# Shaping a helical minibinder for a putative bile acid 7-alpha dehydratase

We start with a 70-residue minibinder that lays two helices against a putative bile acid 7-alpha dehydratase. All the structures and binding outcomes that follow come from calculation, and none from measurement.

The target, possibly one domain of the full protein: MTELERLLAIEAIKRLKARYFRCVDTKDWDGFATVFAPDVRLDIDVPGTVLSGPAQIVESVRTALAGCTAVHHGFQAEIDITSATTAKGIWAMEDILRWSADSAFPNQALHGYGHYIETYELIDGDWLIKTSRLQRLRVDIEAAQKP

The starting design: KKKTKKEILRELLVFLDFSYLRIDQRYKDLVDNGDDMDDEEKERLKKEYERELEELEKAMKEVQEEIEKQ

In silico complex, binder last:
Amino acid sequence: MTELERLLAIEAIKRLKARYFRCVDTKDWDGFATVFAPDVRLDIDVPGTVLSGPAQIVESVRTALAGCTAVHHGFQAEIDITSATTAKGIWAMEDILRWSADSAFPNQALHGYGHYIETYELIDGDWLIKTSRLQRLRVDIEAAQKP
Amino acid sequence: KKKTKKEILRELLVFLDFSYLRIDQRYKDLVDNGDDMDDEEKERLKKEYERELEELEKAMKEVQEEIEKQ
């Protein structure tokens, strides 16, 4: 792999992750499904909760974010191209989530900090997310007030 | 308008996740910032959080397994 090919792959992975954030935050579920490899595995830093494949991920995330104003940001990417078709990345991340009063989780608010720890695969000319784990360092949650 | 069993289970999993994250954060705060607390009380509370986290983890695994059966 040439140095130019390596740098272009890194840029493509940065664009991939930007698309991930934009799609989930705007509830573009069709676009969100496109960022994942067909055999993707997502571990959301909740024990016993590993999601497999784009359809399961979309359904789970869509359900969790129903009635939620969501903002997800990634920063300070450390991306390592490990072969012609594989890569790994670590992203600092922040999420800011607020559920509406008429949602299934009324007036819950979450502000989380941590890292995405990910692998990527080049499939048919596209870099896609192959595995992703959210490792949380801090979560500030405001529970709904009891009447 | 009636929720399916799968929808109810997915909402339960989200609720358990909130509980887990809340307790996990209290545990981390205790470990990192509990220096003013009596050592015996700190250890008692730490073990209580550890037990609660373990119970939540077990419940979440069971709910996820039930979702997968649907």

Helix 1 makes most of the contacts. Near its beginning, binder Arg10 forms a salt bridge with Glu59 on a target helix. In the middle, binder Glu11, Val14 and Phe18 gather around the target's Phe105 loop. Farther along, binder Arg22, Gln25, Lys28 and Asp29 follow a target strand from Ile141 back to Arg136. Helix 2 brings Glu57, Met60 and Lys61 to a second target loop, around Val46, Pro47 and Gly48.

Every mutation we look at is in the binder, and each mutant is built from and compared with the best design so far, which we call the parent.

## Helix 1 and the target's strand

We begin with p.Leu13Asn and p.Gln25Asn, and the predicted effect is strongly negative. The mutant cannot be placed reliably on the target. In the parent, Leu13 only grazes target Thr49, while Gln25 lies against target Arg138 and Val139 and hydrogen-bonds to the Val139 backbone. Asparagine keeps the amide but is one carbon shorter, so it may fall short, though either mutation could be responsible.

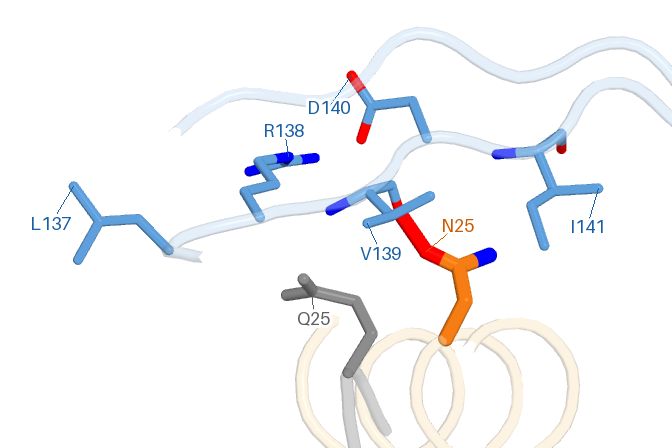
Binder p.Gln25Asn beside target Arg138 and Val139, with the old side chain in gray, the new one in orange and target residues in blue. These views use one predicted model apiece and draw its polar contacts as dashes; the text counts only contacts that most of the models share.

With p.Arg22Leu alone, the design is expected to be a much weaker binder. The parent's Arg22 rests against target Ile141, which sounds like a good neighbor for leucine, yet no trustworthy complex emerges. Perhaps the position needs arginine's reach or its polar tip.

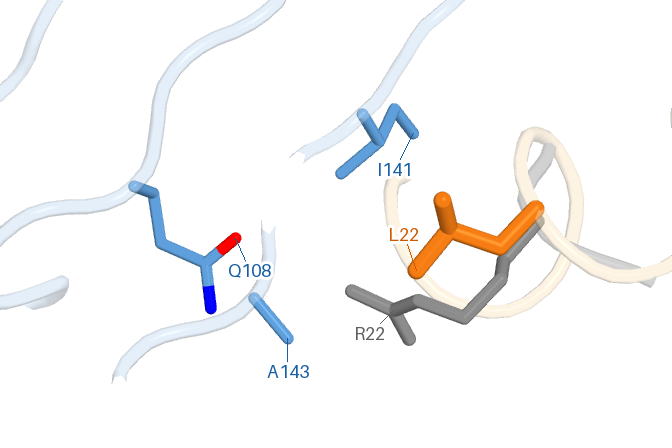
Binder p.Arg22Leu near target Gln108 and Ile141, overlaid on the parent's pose.

The pair p.Glu11Gln and p.Phe18Gly is heavily disfavored by the calculation, and its placement is uncertain. In the parent, Glu11 meets target Ala104 and Phe105, and Phe18 nestles among target Trp99, Phe105 and Gln108. Glycine removes that hydrophobic side chain and tends to loosen a helix, a plausible cause that we cannot separate from the lost charge.

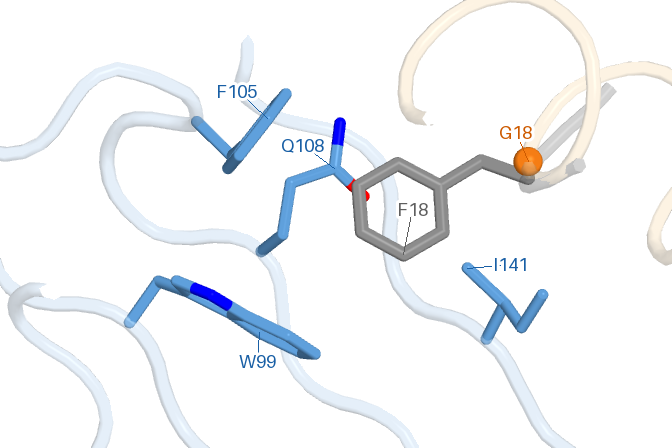
Binder p.Phe18Gly near target Trp99, Phe105 and Gln108, overlaid on the parent's pose.

By itself, p.Gln25Asp is predicted to weaken binding sharply, leaving no dependable model of the complex. An acid might seem a good match for target Arg138. But aspartate is shorter than glutamine and cannot donate a side-chain hydrogen bond, so it probably cannot reproduce the link to the target's Val139 backbone.

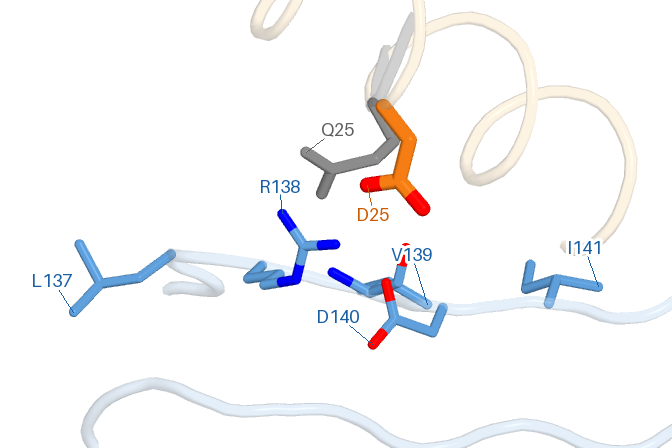
Binder p.Gln25Asp near target Arg138 and Val139, overlaid on the parent's pose.

Next come p.Glu11Phe, p.Phe18Ile and p.Lys61Gln, together predicted to be very harmful. They alter both the parent's contacts around target Phe105 and Lys61's contact with target Gly48. With the mutant's position unresolved, we can only speculate that a new ring at 11 crowds the loop, or that isoleucine's early branch fits poorly at 18.

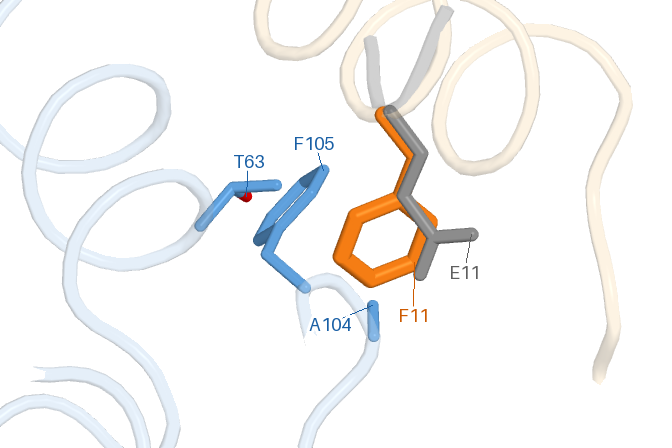
Binder p.Glu11Phe near target Ala104 and Phe105, overlaid on the parent's pose.

Combining p.Leu13Val with p.Gln25Phe gives an expected weaker binder, though the drop is less severe than those so far. Its placement is again doubtful. Leu13 has little contact to lose, whereas a phenyl ring at 25 has no way to hydrogen-bond with the target's Val139 backbone, which makes it the likelier culprit.

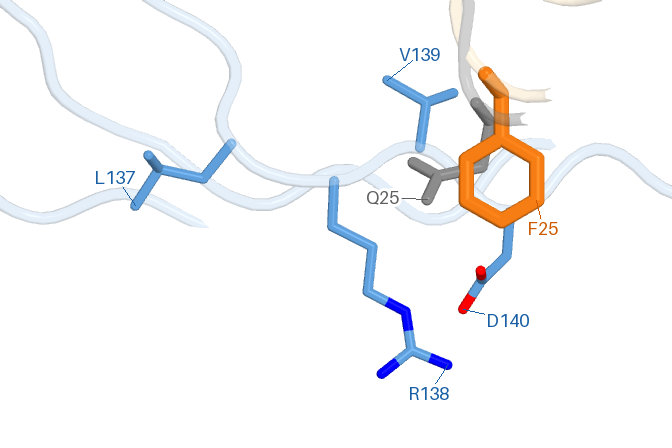
Binder p.Gln25Phe beside target Arg138 and Val139.

For p.Leu13Glu, p.Leu21Glu and p.Gln25Met, the predicted effect is strongly negative, with no convincing binding arrangement. The parent's Leu21 lightly brushes target Leu110, Arg136, Val139 and Ile141, largely greasy company for a new charge. Methionine has roughly glutamine's length but lacks its amide. Either could matter, as could the acid at 13.

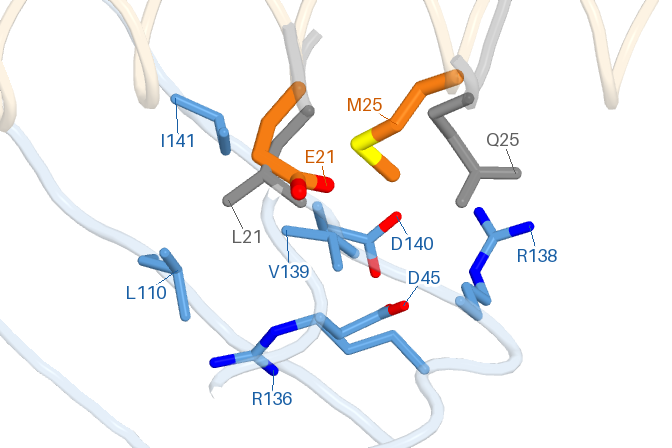
Binder p.Gln25Met and p.Leu21Glu near target Leu110, Arg136, Val139 and Ile141, overlaid on the parent's pose.

## The target's Phe105 and Pro47 loops

The calculation strongly disfavors p.Phe15Asp with p.Glu57Arg and cannot settle where the mutant sits. In the parent, Phe15 skims target Phe105 and Glu57 leans on target Pro47. Putting a charge beside an aromatic ring may be costly, but the charge reversal on helix 2 is also a suspect.

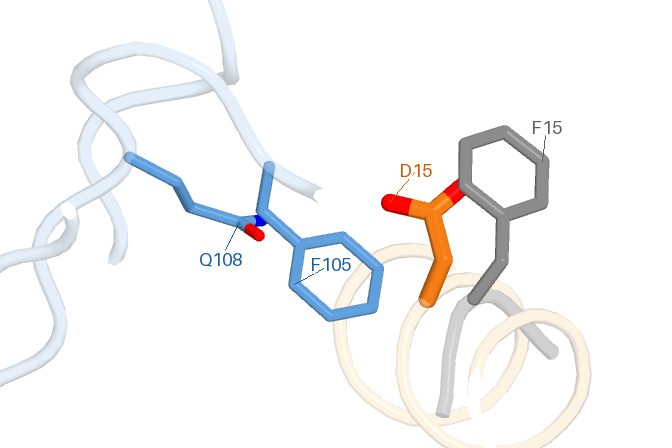
Binder p.Phe15Asp beside target Phe105 and Gln108.

Now take p.Leu13Val with p.Phe18Leu, a pair predicted to strengthen binding. Val13 makes no consistent contact with the target. Leu18 keeps target Trp99 and Phe105 as neighbors but lets go of Gln108, and binder Lys28 loses its hydrogen bond to the target's Arg136 backbone. Those losses do not explain a gain, although leucine may simply sit more comfortably against the two rings. This mutant becomes the parent.

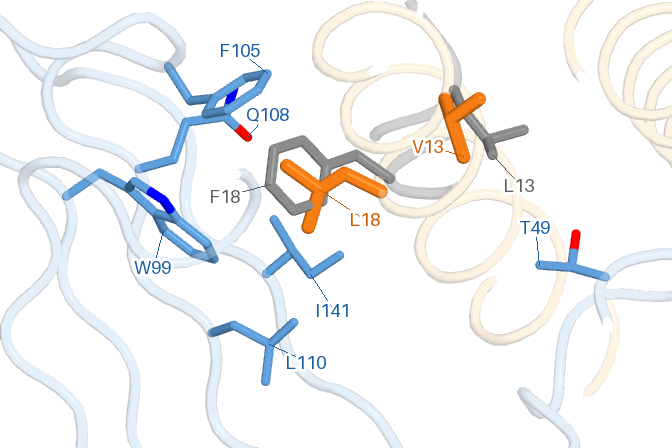
Binder p.Phe18Leu and p.Leu13Val with target Thr49, Trp99, Phe105 and Gln108.

On helix 2, p.Gln64Leu is predicted to be helpful. Its own contact stays faint, moving from target Gly48 to Thr49. Elsewhere, binder Asp17 leaves target Val46 for Asp45, gaining a backbone hydrogen bond while bringing like charges close, and binder Leu18 loses target Trp99. The benefit may come from this resettling, or from leucine's liking for helices. We carry Leu64 forward.

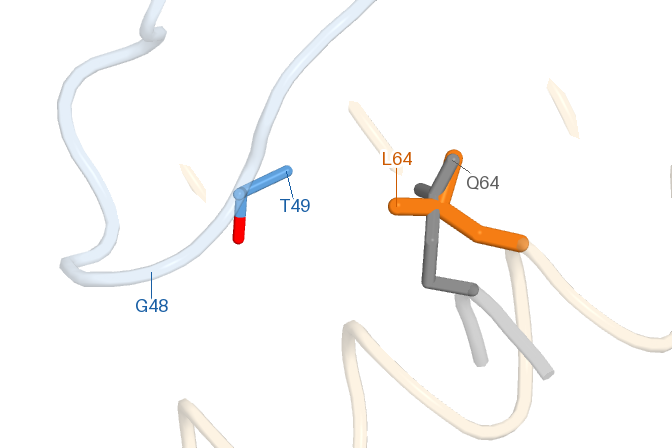
Binder p.Gln64Leu beside target Gly48 and Thr49.

The single mutation p.Glu11Asp is expected to make a far weaker binder, and the model loses any clear placement. Glu11 touches target Ala104 in the parent. Since the charge is unchanged, the likely issue is aspartate's shorter reach or its poorer fit in a helix.

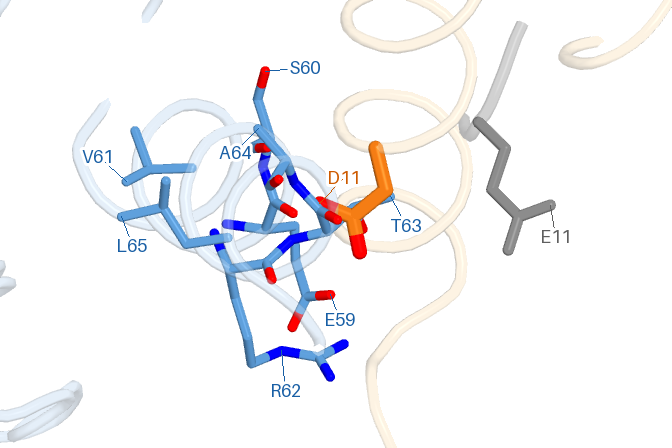
Binder p.Glu11Asp with target residues Glu59 through Leu65, overlaid on the parent's pose.

Together, p.Tyr20Ile, p.Gln25Met and p.Lys28Glu are predicted to weaken binding greatly. The parent's Tyr20 spreads across target Asp45, Val46 and Pro47, a span that isoleucine probably cannot cover. The Gln25 amide disappears again, and the charge flips at 28, beside target Arg136 and Leu137. Without a reliable complex, we cannot apportion the blame.

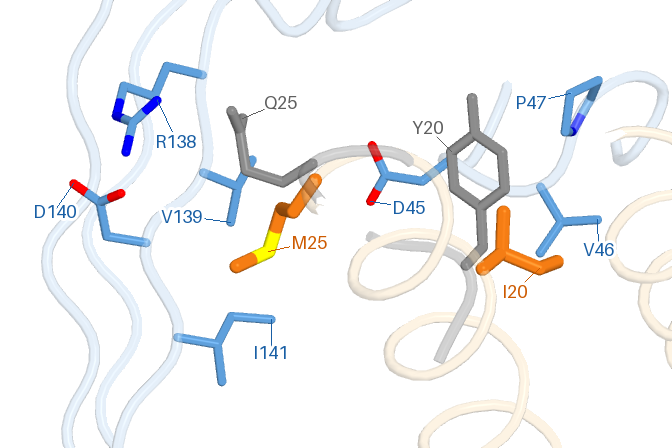
Binder p.Gln25Met and p.Tyr20Ile near target Asp45, Val46, Pro47 and Val139, overlaid on the parent's pose.

Taken alone, p.Phe15Ile has a large negative predicted effect and yields no credible docking. Phe15 has only a glancing contact with target Phe105, so the contacts explain little. One possibility is that a side chain branching next to the backbone disturbs the helix here.

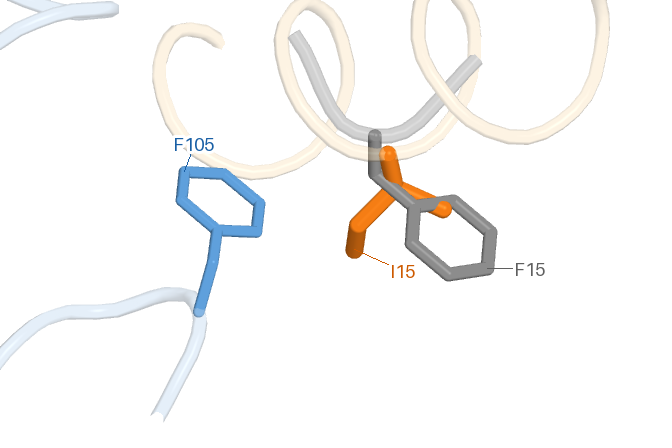
Binder p.Phe15Ile near target Phe105, overlaid on the parent's pose.

## The target's Glu59 helix and the surrounding surface

The pair p.Arg10Leu and p.Glu57Gln is favored by the calculation. Leu10 retains contact with target Glu59 and Thr63, and binder Lys6 takes over the salt bridge to Glu59. Gln57 stays against target Val46 and Pro47 and adds a hydrogen bond to the Pro47 backbone, plausibly because an amide can donate where a carboxylate cannot.

Farther off, binder Leu21 and Lys28 engage target Arg136, while binder Asp29 loses its salt bridge to target Arg138. We cannot divide the credit, and both mutations pass into the new parent.

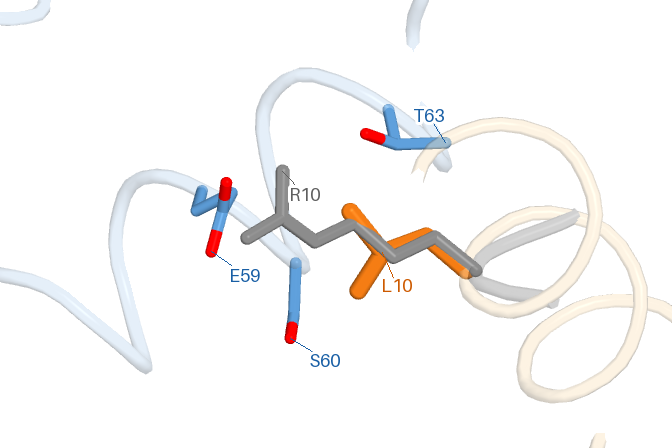
Binder p.Arg10Leu beside target Glu59, Ser60 and Thr63.

With p.Lys6Asn and p.Gln57Phe, we expect a much weaker binder, whose position on the target is unclear. Asparagine has no charge to pair with target Glu59, and phenylalanine cannot hydrogen-bond to the target's Pro47 backbone. Losing either polar anchor could account for the result.

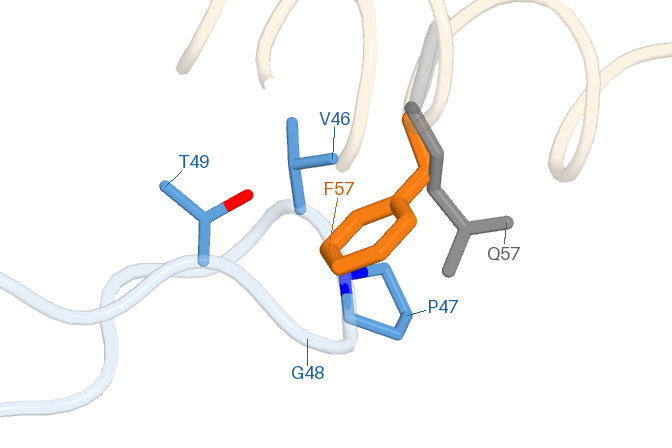
Binder p.Gln57Phe near target Val46 and Pro47, overlaid on the parent's pose.

The combination of p.Lys6Phe, p.Arg22Gln and p.Lys28Arg is predicted to be severely harmful, and no firm complex results. In the parent, Lys6 pairs with target Glu59, Lys28 hydrogen-bonds to the target's Arg136 backbone, and Arg22 now bonds to target Gln108 as well as touching Ile141. Both replacements tried at 22 are shorter and uncharged, which suggests a shared problem, though this mutant also removes the charge at 6.

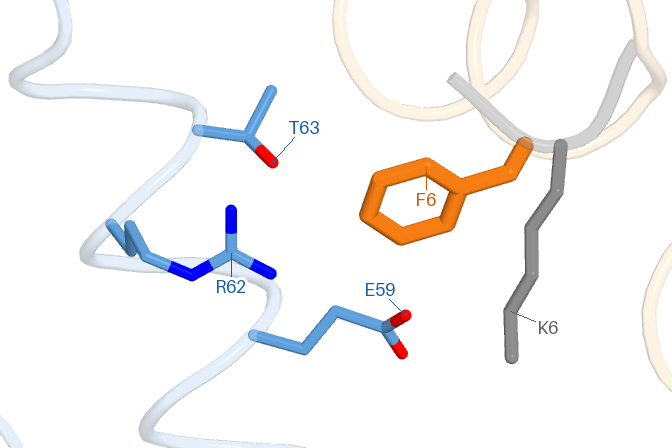
Binder p.Lys6Phe near target Glu59, Arg62 and Thr63, overlaid on the parent's pose.

Back at position 15, p.Phe15Met is predicted to be harmless, with essentially no change. Methionine makes fuller contact with target Phe105, but binder Leu21 slips off target Arg136 and binder Gln57 off target Val46. The position seems to accept a hydrophobic side chain that, unlike isoleucine, does not branch beside the backbone. The parent keeps Phe15.

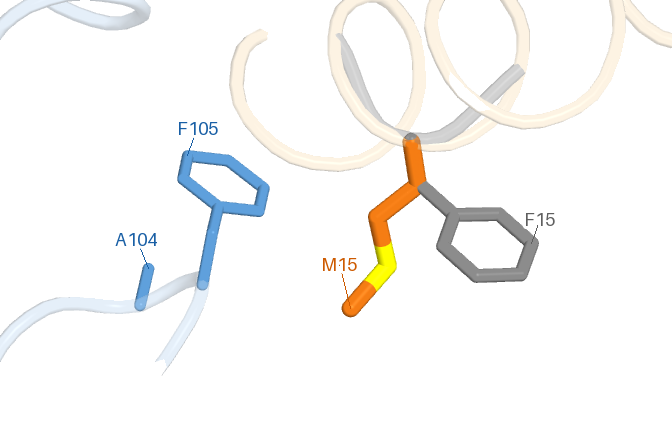
Binder p.Phe15Met beside target Ala104 and Phe105.

For p.Val13Leu, p.Asp17Thr and p.Met60Ala, the predicted effect is positive. The restored Leu13 now makes solid contact with target Ile44. Thr17 gives up aspartate's hydrogen bonds to the target's Asp45 and Val46 backbone, but rests on Val46 and ends the like-charge encounter with Asp45. Ala60 keeps target Val46 while releasing Ile44 and Thr49, possibly making room for its neighbors.

Binder Leu10 also gains target Ser60, binder Leu64 settles against target Thr49, and binder Asp29 recovers its salt bridge. Binder Tyr20 and Leu21 lose target Asp45 and Arg136, respectively. Less repulsion and a better fit are reasonable explanations, and all three mutations go forward as a set.

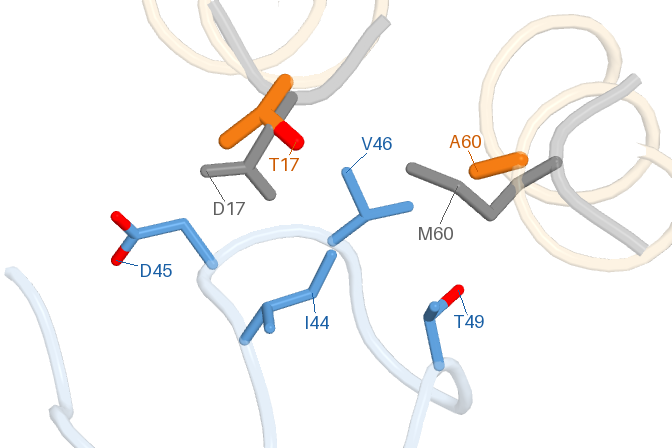
Binder p.Asp17Thr and p.Met60Ala beside target Ile44, Asp45, Val46 and Thr49.

The mutant with p.Leu18Gln and p.Gln25Val is strongly disfavored by the calculation. Gln18 still touches target Phe105, now offering a polar group to the ring. Val25 keeps contact with target Val139 but loses Arg138 and the backbone hydrogen bond. Binder Lys6, Glu11 and Leu21 also shed contacts, which new ones from binder Val14 and Leu64 apparently do not make up for.

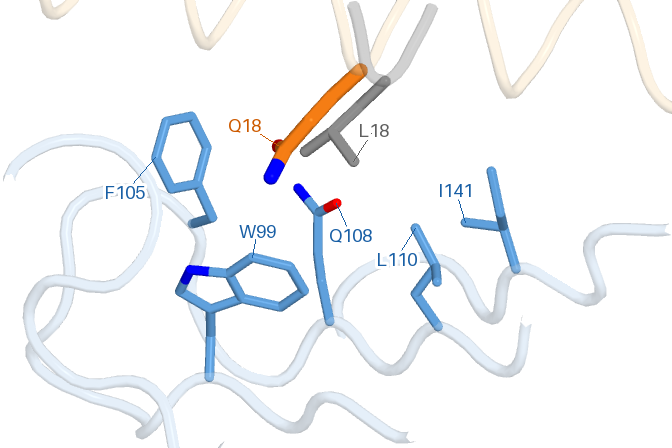
Binder p.Leu18Gln beside target Trp99, Phe105 and Gln108.

## The whole interface

The best design overall is the mutant made with p.Val13Leu, p.Asp17Thr and p.Met60Ala. Relative to the start, it carries p.Arg10Leu, p.Asp17Thr, p.Phe18Leu, p.Glu57Gln, p.Met60Ala and p.Gln64Leu. It is expected to be a far stronger binder, and its interface is modelled with confidence.

Its sequence: KKKTKKEILLELLVFLTLSYLRIDQRYKDLVDNGDDMDDEEKERLKKEYERELEELQKAAKEVLEEIEKQ

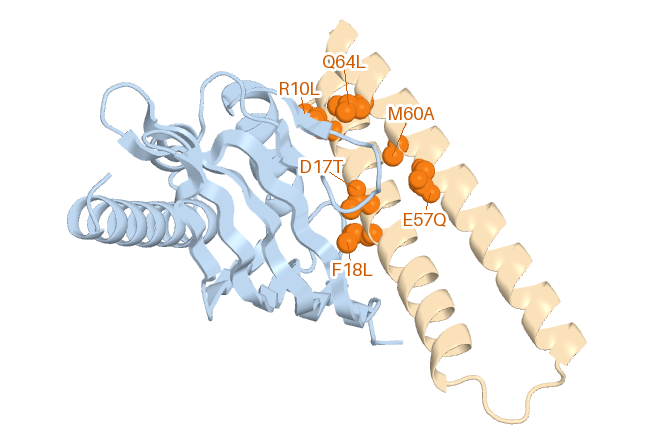
The final complex, with the target in pale blue, the binder in pale orange and side chains that differ from the start as orange spheres.

So what does this target want? The predictions favor a mostly nonpolar center with modest side chains. Binder Leu10 lies on the target's Glu59 helix, binder Leu13 on target Ile44, and binder Val14 and Leu18 on target Phe105. Binder Thr17, Tyr20 and Ala60 surround target Val46, Leu21 reaches target Asp45 and Val139, and Leu64 meets target Thr49 and Leu51.

Around that center, they favor long polar side chains. Binder Gln25, Lys28 and Gln57 hydrogen-bond to the target backbone at Val139, Arg136 and Pro47, and binder Arg22 and Glu68 bond to target Gln108 and Gln56. Binder Lys6 and Asp29 supply opposite charges for target Glu59 and Arg138.

The predictions argue against replacing binder Gln25, since every mutant that does so fares worse, and against shortening Glu11, putting leucine at 22 or putting isoleucine at 15. More tentatively, because the evidence comes from combined mutations, they favor keeping position 18 a leucine and keeping negative charge away from target Asp45.